Interviewer: The target is sarcosine oxidase from an unclassified Bradyrhizobium: MALSSIEIFNLSFLPRSGFKGGGTLSAMQARGLTFENQPNRAFRQDDGTLCLVLAATEVFLLGSLGGNNTRLEELETTWHIEDAKGSYLMPRCHTHAWFALEGDRVPEMLAKLCAVDFRPSVFGDLSIAQTSVARLNSIVLRADLEKRRIYHLLADSTCSSYMLACLKDAAEEFGGRVKDAERLLS

The starting minibinder is: MKNLKFTYLPTDNEELIKEAVEEAVEDVLNGKIKNYIVIELGDKDFVVPFKKTEDGEVEVEVIEV

Predicted structure:
Amino acid sequence: MALSSIEIFNLSFLPRSGFKGGGTLSAMQARGLTFENQPNRAFRQDDGTLCLVLAATEVFLLGSLGGNNTRLEELETTWHIEDAKGSYLMPRCHTHAWFALEGDRVPEMLAKLCAVDFRPSVFGDLSIAQTSVARLNSIVLRADLEKRRIYHLLADSTCSSYMLACLKDAAEEFGGRVKDAERLLS
Amino acid sequence: MKNLKFTYLPTDNEELIKEAVEEAVEDVLNGKIKNYIVIELGDKDFVVPFKKTEDGEVEVEVIEV
């Protein structure tokens, strides 16, 4: 039953990028991204990608499963250190494992691994927590697909197998299963 | 060892930064990586552009981001 079970999706194959530095927010807006200077908030883009404002000087860009990733990929290929203007490319494509979690009881599952309260009454859509999950420095984001509540977890890619094992173990009492990412499109 | 000149080098994490830059300089000069590297140390991250001078020196600037 879809609403009673937790589903775990591995999205690590999707493109990602990141930029840091004092000029980052201005540079990203000049390159066509839309957002506000609101740390720990995410902003949906018109191409389906997400811009995570992690700090006043840092963004993390997430590719879209069903959208258009061309602009995200071009942000990296057209960036040059010689004209950085205080915004420096931090490649993120292979530096982070990326999982998505769906299910009514995902907040209860995450409570086993993390001290932050992820209940939907207090952790809204497009909210970010930069916190420890399963003892790993992690980024947790809620980014809903229409009426589907989806939590995203990003952590160091070298710990991908460990994090997945922790997620599966924590989700076991809720019927948790790893599912094909295509289910997020349906 | 190439002639490596730091135009700026922060004092905290100096040895780790130097090691990372020294390990990367050959790959930058051989074209295996572009003309900069990123060093992520947890609480601080750095970007290090490399510039090759006509005198055979490699200038680096360590930028905290």

Designer: All structures and binding effects here are computed, not measured.

Interviewer: The first design changes binder tyrosine 36 to alanine and valine 38 to arginine, on strand 2. Tyrosine touches target Trp79 and Ile81, valine target Met90. Your verdict?

Designer: Unfavourable; predicted binding drops. No reliable pose emerges, perhaps because hydrophobic packing is lost.

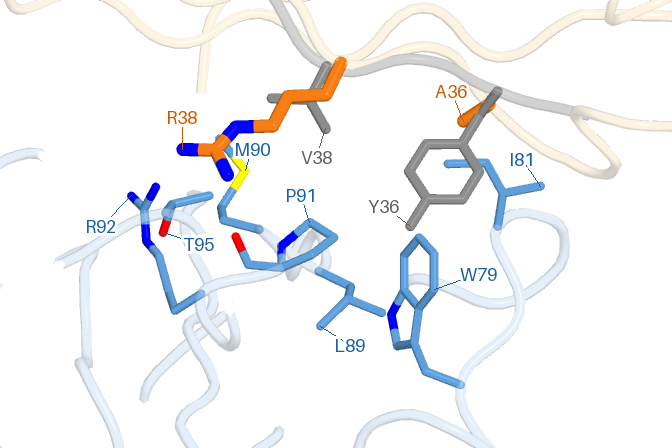
Mutations to Ala36 and Arg38 overlaid on the earlier pose, old side chains gray, new orange, and target residues, including Trp79 and Met90, blue. Here and below, any dashes link polar atoms that lie close in one sampled model; the text goes by what most predictions agree on, which may be fewer bonds.

Interviewer: How does tyrosine 36 to leucine rank, with isoleucine 63 to valine? That strand 4 isoleucine touches target Tyr88.

Designer: Below the start in predicted binding, with uncertain placement. Both smaller side chains may cover the target less well.

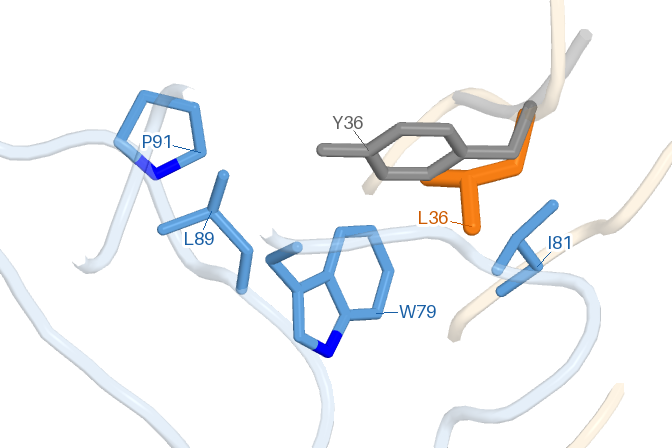
Mutation to Leu36, overlaid on the earlier pose near target Trp79 and Ile81.

Interviewer: On strand 3, does aspartate 45 to glutamate enhance binding? Aspartate forms a salt bridge with target Lys20.

Designer: Yes, in the prediction, making this the incumbent. Glutamate's extra reach apparently lets it bridge target Lys20 and Arg92 and touch Met90, despite like-charged Glu58 nearby.

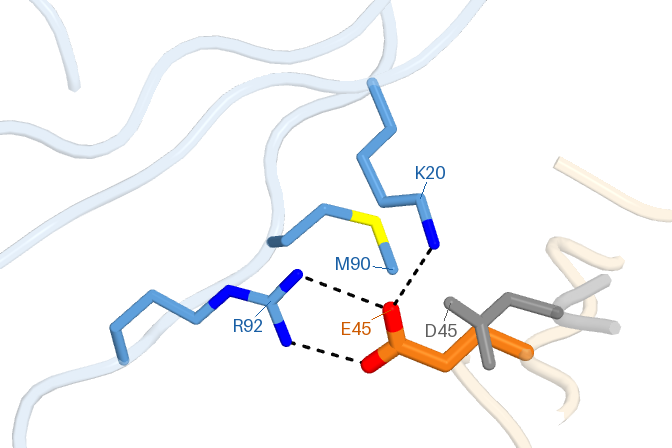
Mutation to Glu45, with target Lys20, Met90 and Arg92.

Interviewer: Does lysine 34 to phenylalanine improve or spoil things? This loop lysine hydrogen-bonds to target Glu76's backbone.

Designer: It tends to spoil predicted binding. No clear pose forms; an aromatic ring may suit this loop poorly.

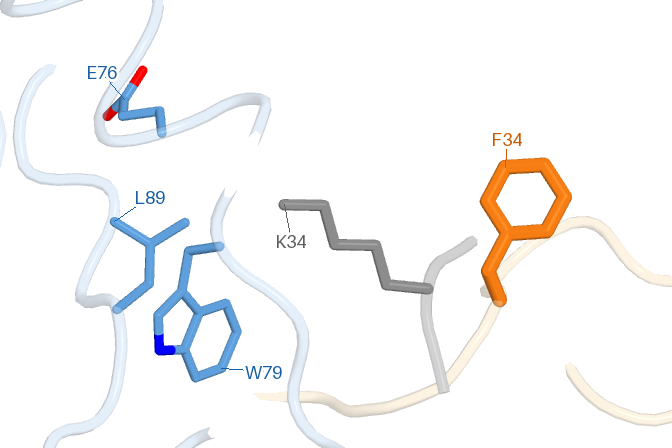
Mutation to Phe34, with target Glu76 and Trp79.

Interviewer: Could asparagine 3 to aspartate, with glutamate 45 to aspartate, weaken binding? The strand 1 asparagine has no stable partner; glutamate holds its bridges.

Designer: Yes, weakening is predicted, without a dependable pose. Undoing the earlier lengthening probably contributes.

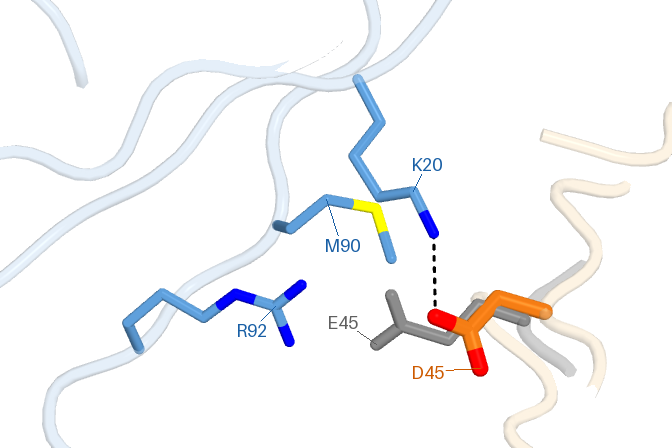
Mutation to Asp45, with target Lys20 and Arg92.

Interviewer: Could asparagine 3 to leucine, plus phenylalanine 50 to leucine on strand 3, boost binding? Neither consistently touches the target.

Designer: Yes, a boost is predicted, and both stay. Binder Leu3 meets target Pro91, His94 and Thr95, while Leu50 makes no lasting contact. Binder Met1 gains packing, and Lys5 bridges to target Asp156. Nonpolar packing at 3 is a plausible explanation, though neither mutation is isolated.

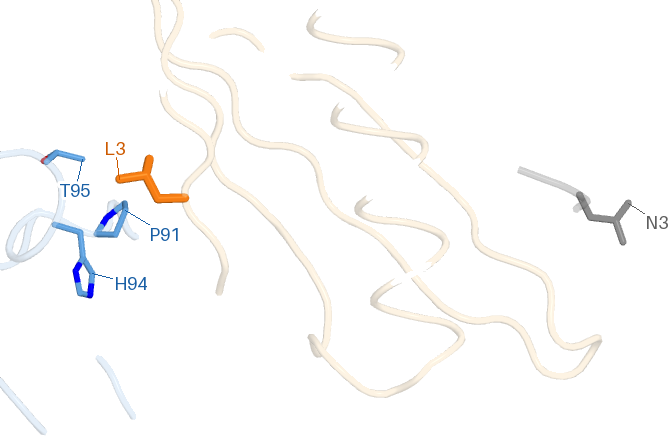
Mutation to Leu3 near target Pro91, His94 and Thr95, with the old binder overlaid on the new pose.

Interviewer: What is your verdict on changing that packed leucine 3 to phenylalanine and the bridging glutamate 45 to arginine?

Designer: Very unfavourable; computed binding plunges, with no settled pose. Target Lys20 and Arg92 probably repel the arginine.

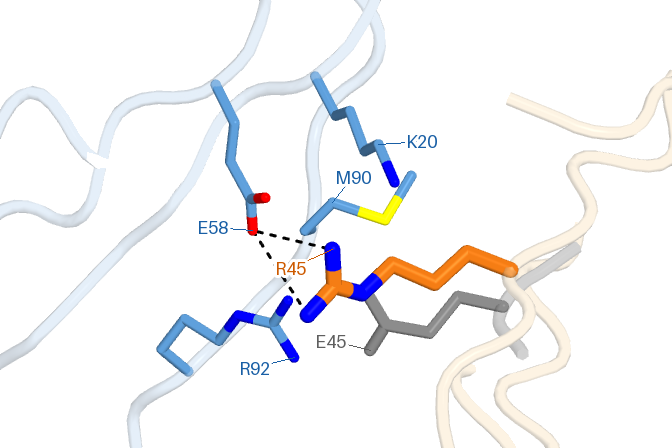
Mutation to Arg45, with target Lys20, Glu58 and Arg92.

Interviewer: At the same bridging position, how does glutamate 45 to tyrosine rank?

Designer: Far below the incumbent in predicted binding. Placement is unreliable, presumably because a bulky neutral ring cannot replace the salt bridges.

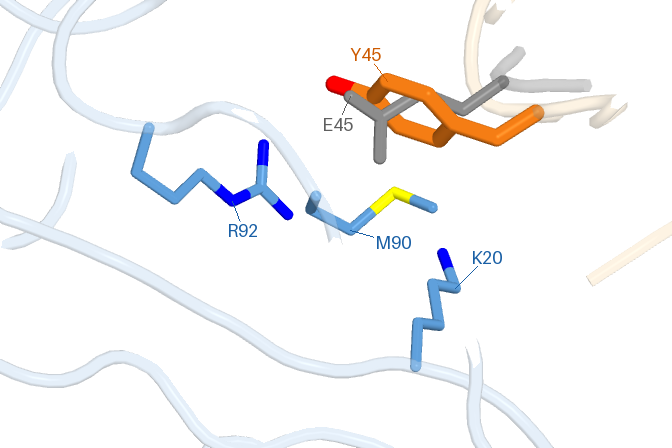
Mutation to Tyr45, with target Lys20 and Arg92.

Interviewer: Do valine 47 to tryptophan, on strand 3, and terminal valine 65 to tyrosine enhance binding? Both valines touch target Tyr88 and Met90; the latter also contacts target Lys20.

Designer: No, modelled binding is greatly diminished. No convincing pose appears, suggesting insufficient room for the rings.

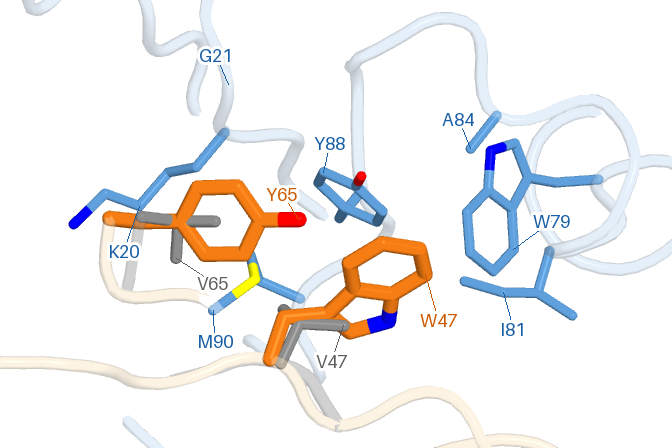
Mutations to Trp47 and Tyr65, overlaid on the earlier pose near target Lys20 and Tyr88.

Interviewer: Do isoleucine 33 to glutamate and lysine 34 to glutamate help or hurt? Neither loop residue currently has a steady target partner.

Designer: They tend to improve predicted binding, and both carry forward. Neither glutamate finds a partner, so contacts don't explain it.

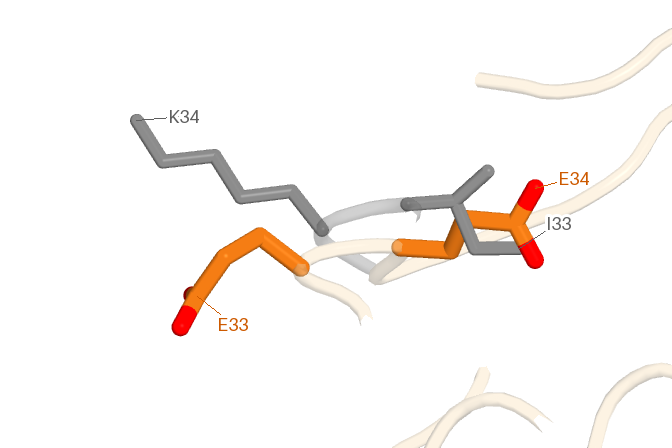
Mutations to Glu33 and Glu34, with no target residue close enough to draw.

Interviewer: Could valine 38 to proline and isoleucine 63 to lysine weaken the interaction? They now touch target Pro91 and Tyr88, respectively.

Designer: Yes, severe weakening is expected. Proline touches target Met90 and Pro91, and lysine hydrogen-bonds to target Tyr88, but binder Leu3 loses target His94. Proline may distort the strand, and lysine sacrifices hydrophobic packing.

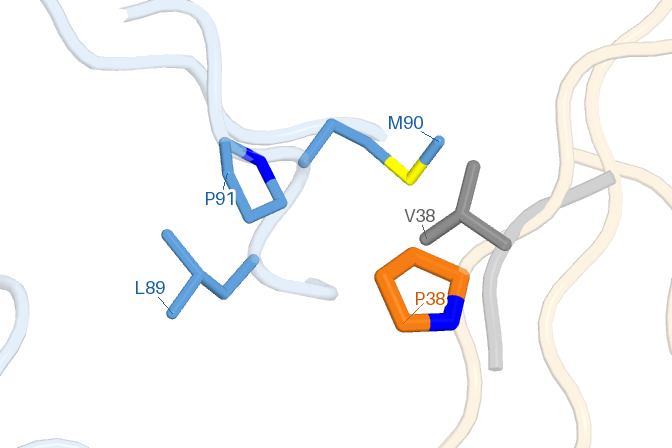
Mutation to Pro38, with target Met90 and Pro91.

Interviewer: Could asparagine 13 to tyrosine boost binding? It sits in the helix, without persistent target contact.

Designer: Yes, predicted binding rises, giving a new incumbent. Tyrosine also lacks a partner, but binder Lys5 gains target Thr95 and binder Thr7 hydrogen-bonds to target Thr158, suggesting an indirect effect.

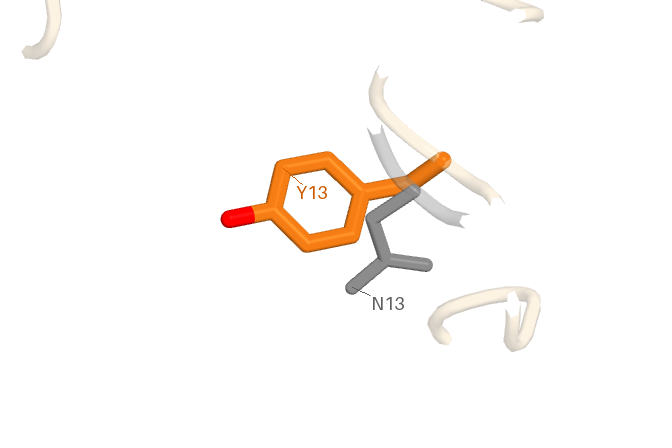
Mutation to Tyr13, with no target residue in drawing range.

Interviewer: Your verdict on leucine 3 to lysine with valine 60 to isoleucine? Leucine covers target Pro91, His94 and Thr95; the strand 4 valine has no regular partner.

Designer: Strongly unfavourable for predicted binding. Lysine keeps only target Thr95, Ile60 adds no contact, and binder Thr7 loses its hydrogen bond. Charge probably suits leucine's patch poorly.

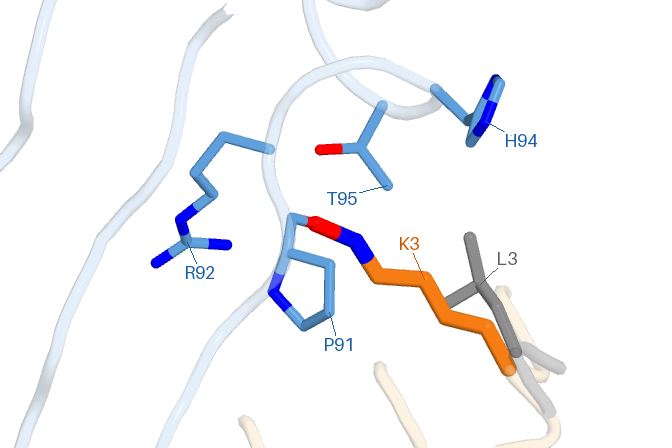
Mutation to Lys3, with target Pro91, His94 and Thr95.

Interviewer: How does leucine 29 to lysine rank? This helix position has no stable target contact.

Designer: About level in predicted binding, so the incumbent stays. Lysine finds no partner, and binder Tyr36 gains target Tyr88 and Leu89 without evident benefit.

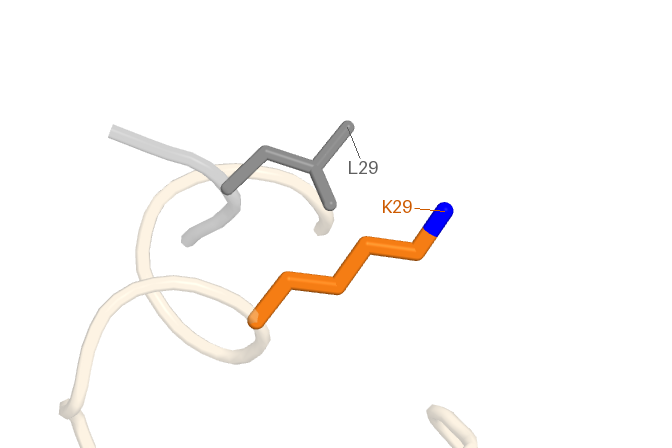
Mutation to Lys29, with no target residue near enough to show.

Interviewer: Is binding enhanced by pairing leucine 29 to lysine with isoleucine 63 to leucine, where isoleucine rests against target Tyr88?

Designer: Yes, as modelled, and both are kept. Binder Leu63 retains target Tyr88, which binder Tyr36 also reaches. Since Lys29 alone is neutral, leucine's different branching probably helps, at least in this pairing.

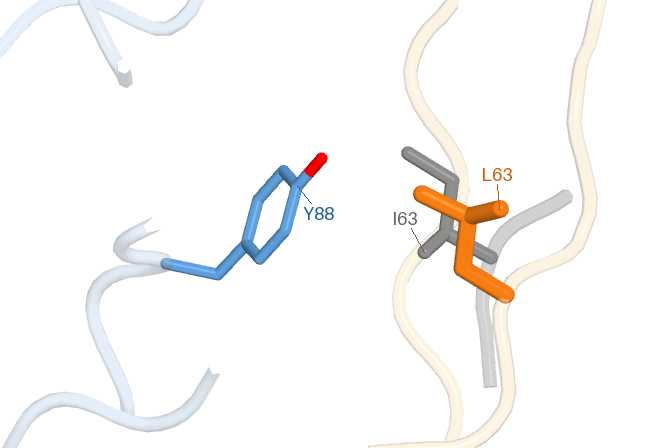
Mutation to Leu63, with target Tyr88.

Interviewer: Do tyrosine 36 to glutamine and glutamate 40 to asparagine improve or spoil binding? Tyrosine contacts target Trp79, Ile81, Tyr88 and Leu89, hydrogen-bonding to Leu89's backbone; the strand 2 glutamate touches target Thr95.

Designer: They spoil predicted binding badly, leaving no trustworthy pose. Glutamine probably cannot replace the ring's broad packing.

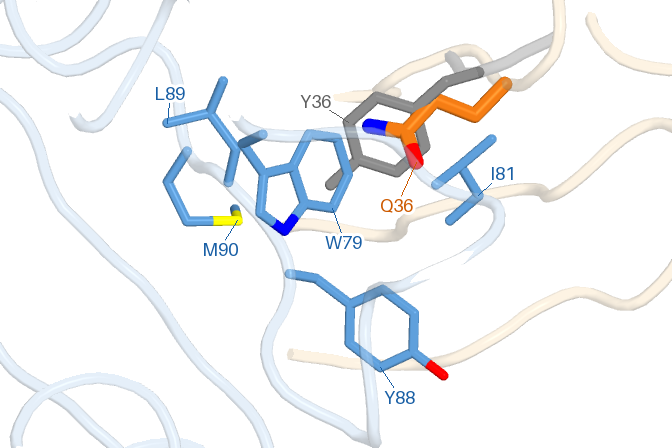
Mutation to Gln36, overlaid on the earlier pose near target Trp79, Ile81 and Tyr88.

Interviewer: Could methionine 1 to lysine and valine 38 to histidine weaken binding? Both touch target Pro91, and the terminal methionine also target Leu89.

Designer: Yes, a large loss is predicted. Lysine touches target Trp79 and Leu89, histidine target Met90 and Pro91, while binder Glu45 loses target Met90. Polar replacements may suit this greasy surface poorly.

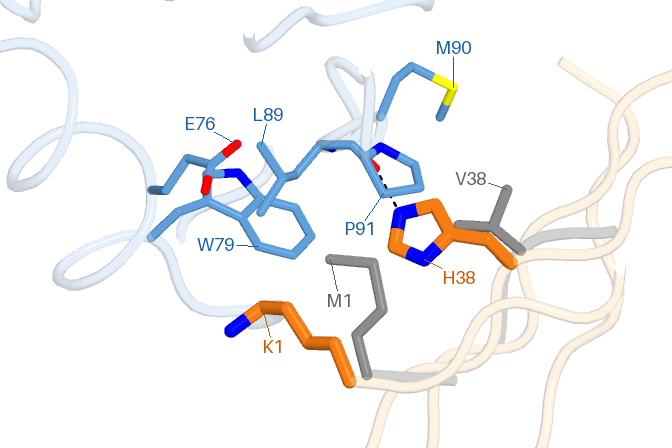
Mutations to Lys1 and His38, with target Leu89, Met90 and Pro91.

Interviewer: Could glutamate 40 to arginine and glutamate 45 to histidine boost binding? The former touches target Thr95; the latter bridges target Lys20 and Arg92.

Designer: No, expected binding falls sharply, and the pose is unresolved. Removing acids near those positive residues is the likely cause.

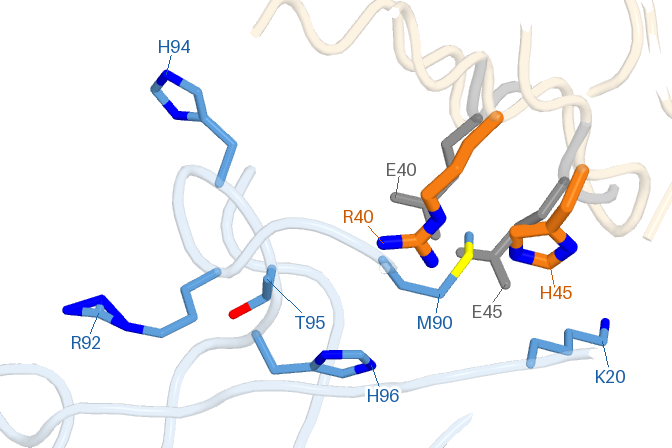
Mutations to Arg40 and His45, with target Lys20, Arg92 and Thr95.

Interviewer: Which design is best overall?

Designer: The incumbent with Leu3, Tyr13, Lys29, Glu33, Glu34, Glu45, Leu50 and Leu63, predicted to bind far better than the start, with a confident interface: MKLLKFTYLPTDYEELIKEAVEEAVEDVKNGKEENYIVIELGDKEFVVPLKKTEDGEVEVEVLEV

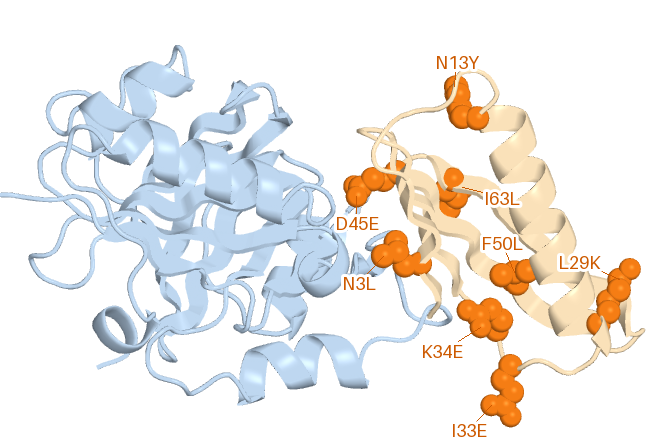
The final complex, target pale blue and binder pale orange, with mutated side chains as orange spheres.

Interviewer: What does this target want from a binder?

Designer: The predictions favor glutamate at 45, reaching target Lys20 and Arg92, alongside broad hydrophobic packing: tyrosine at 36 over target Trp79, Ile81, Tyr88 and Leu89, leucine at 3 against target Pro91, His94 and Thr95, and leucine at 63 on target Tyr88. They also favor keeping methionine at 1 and compact valines at 38, 47 and 65.

They disfavor positive or aromatic residues at 45, losing the ring at 36, lysine at 3, proline or bulky polar residues at 38, and large rings at 47 and 65. Most of those warnings come from paired mutations, so individual blame remains uncertain.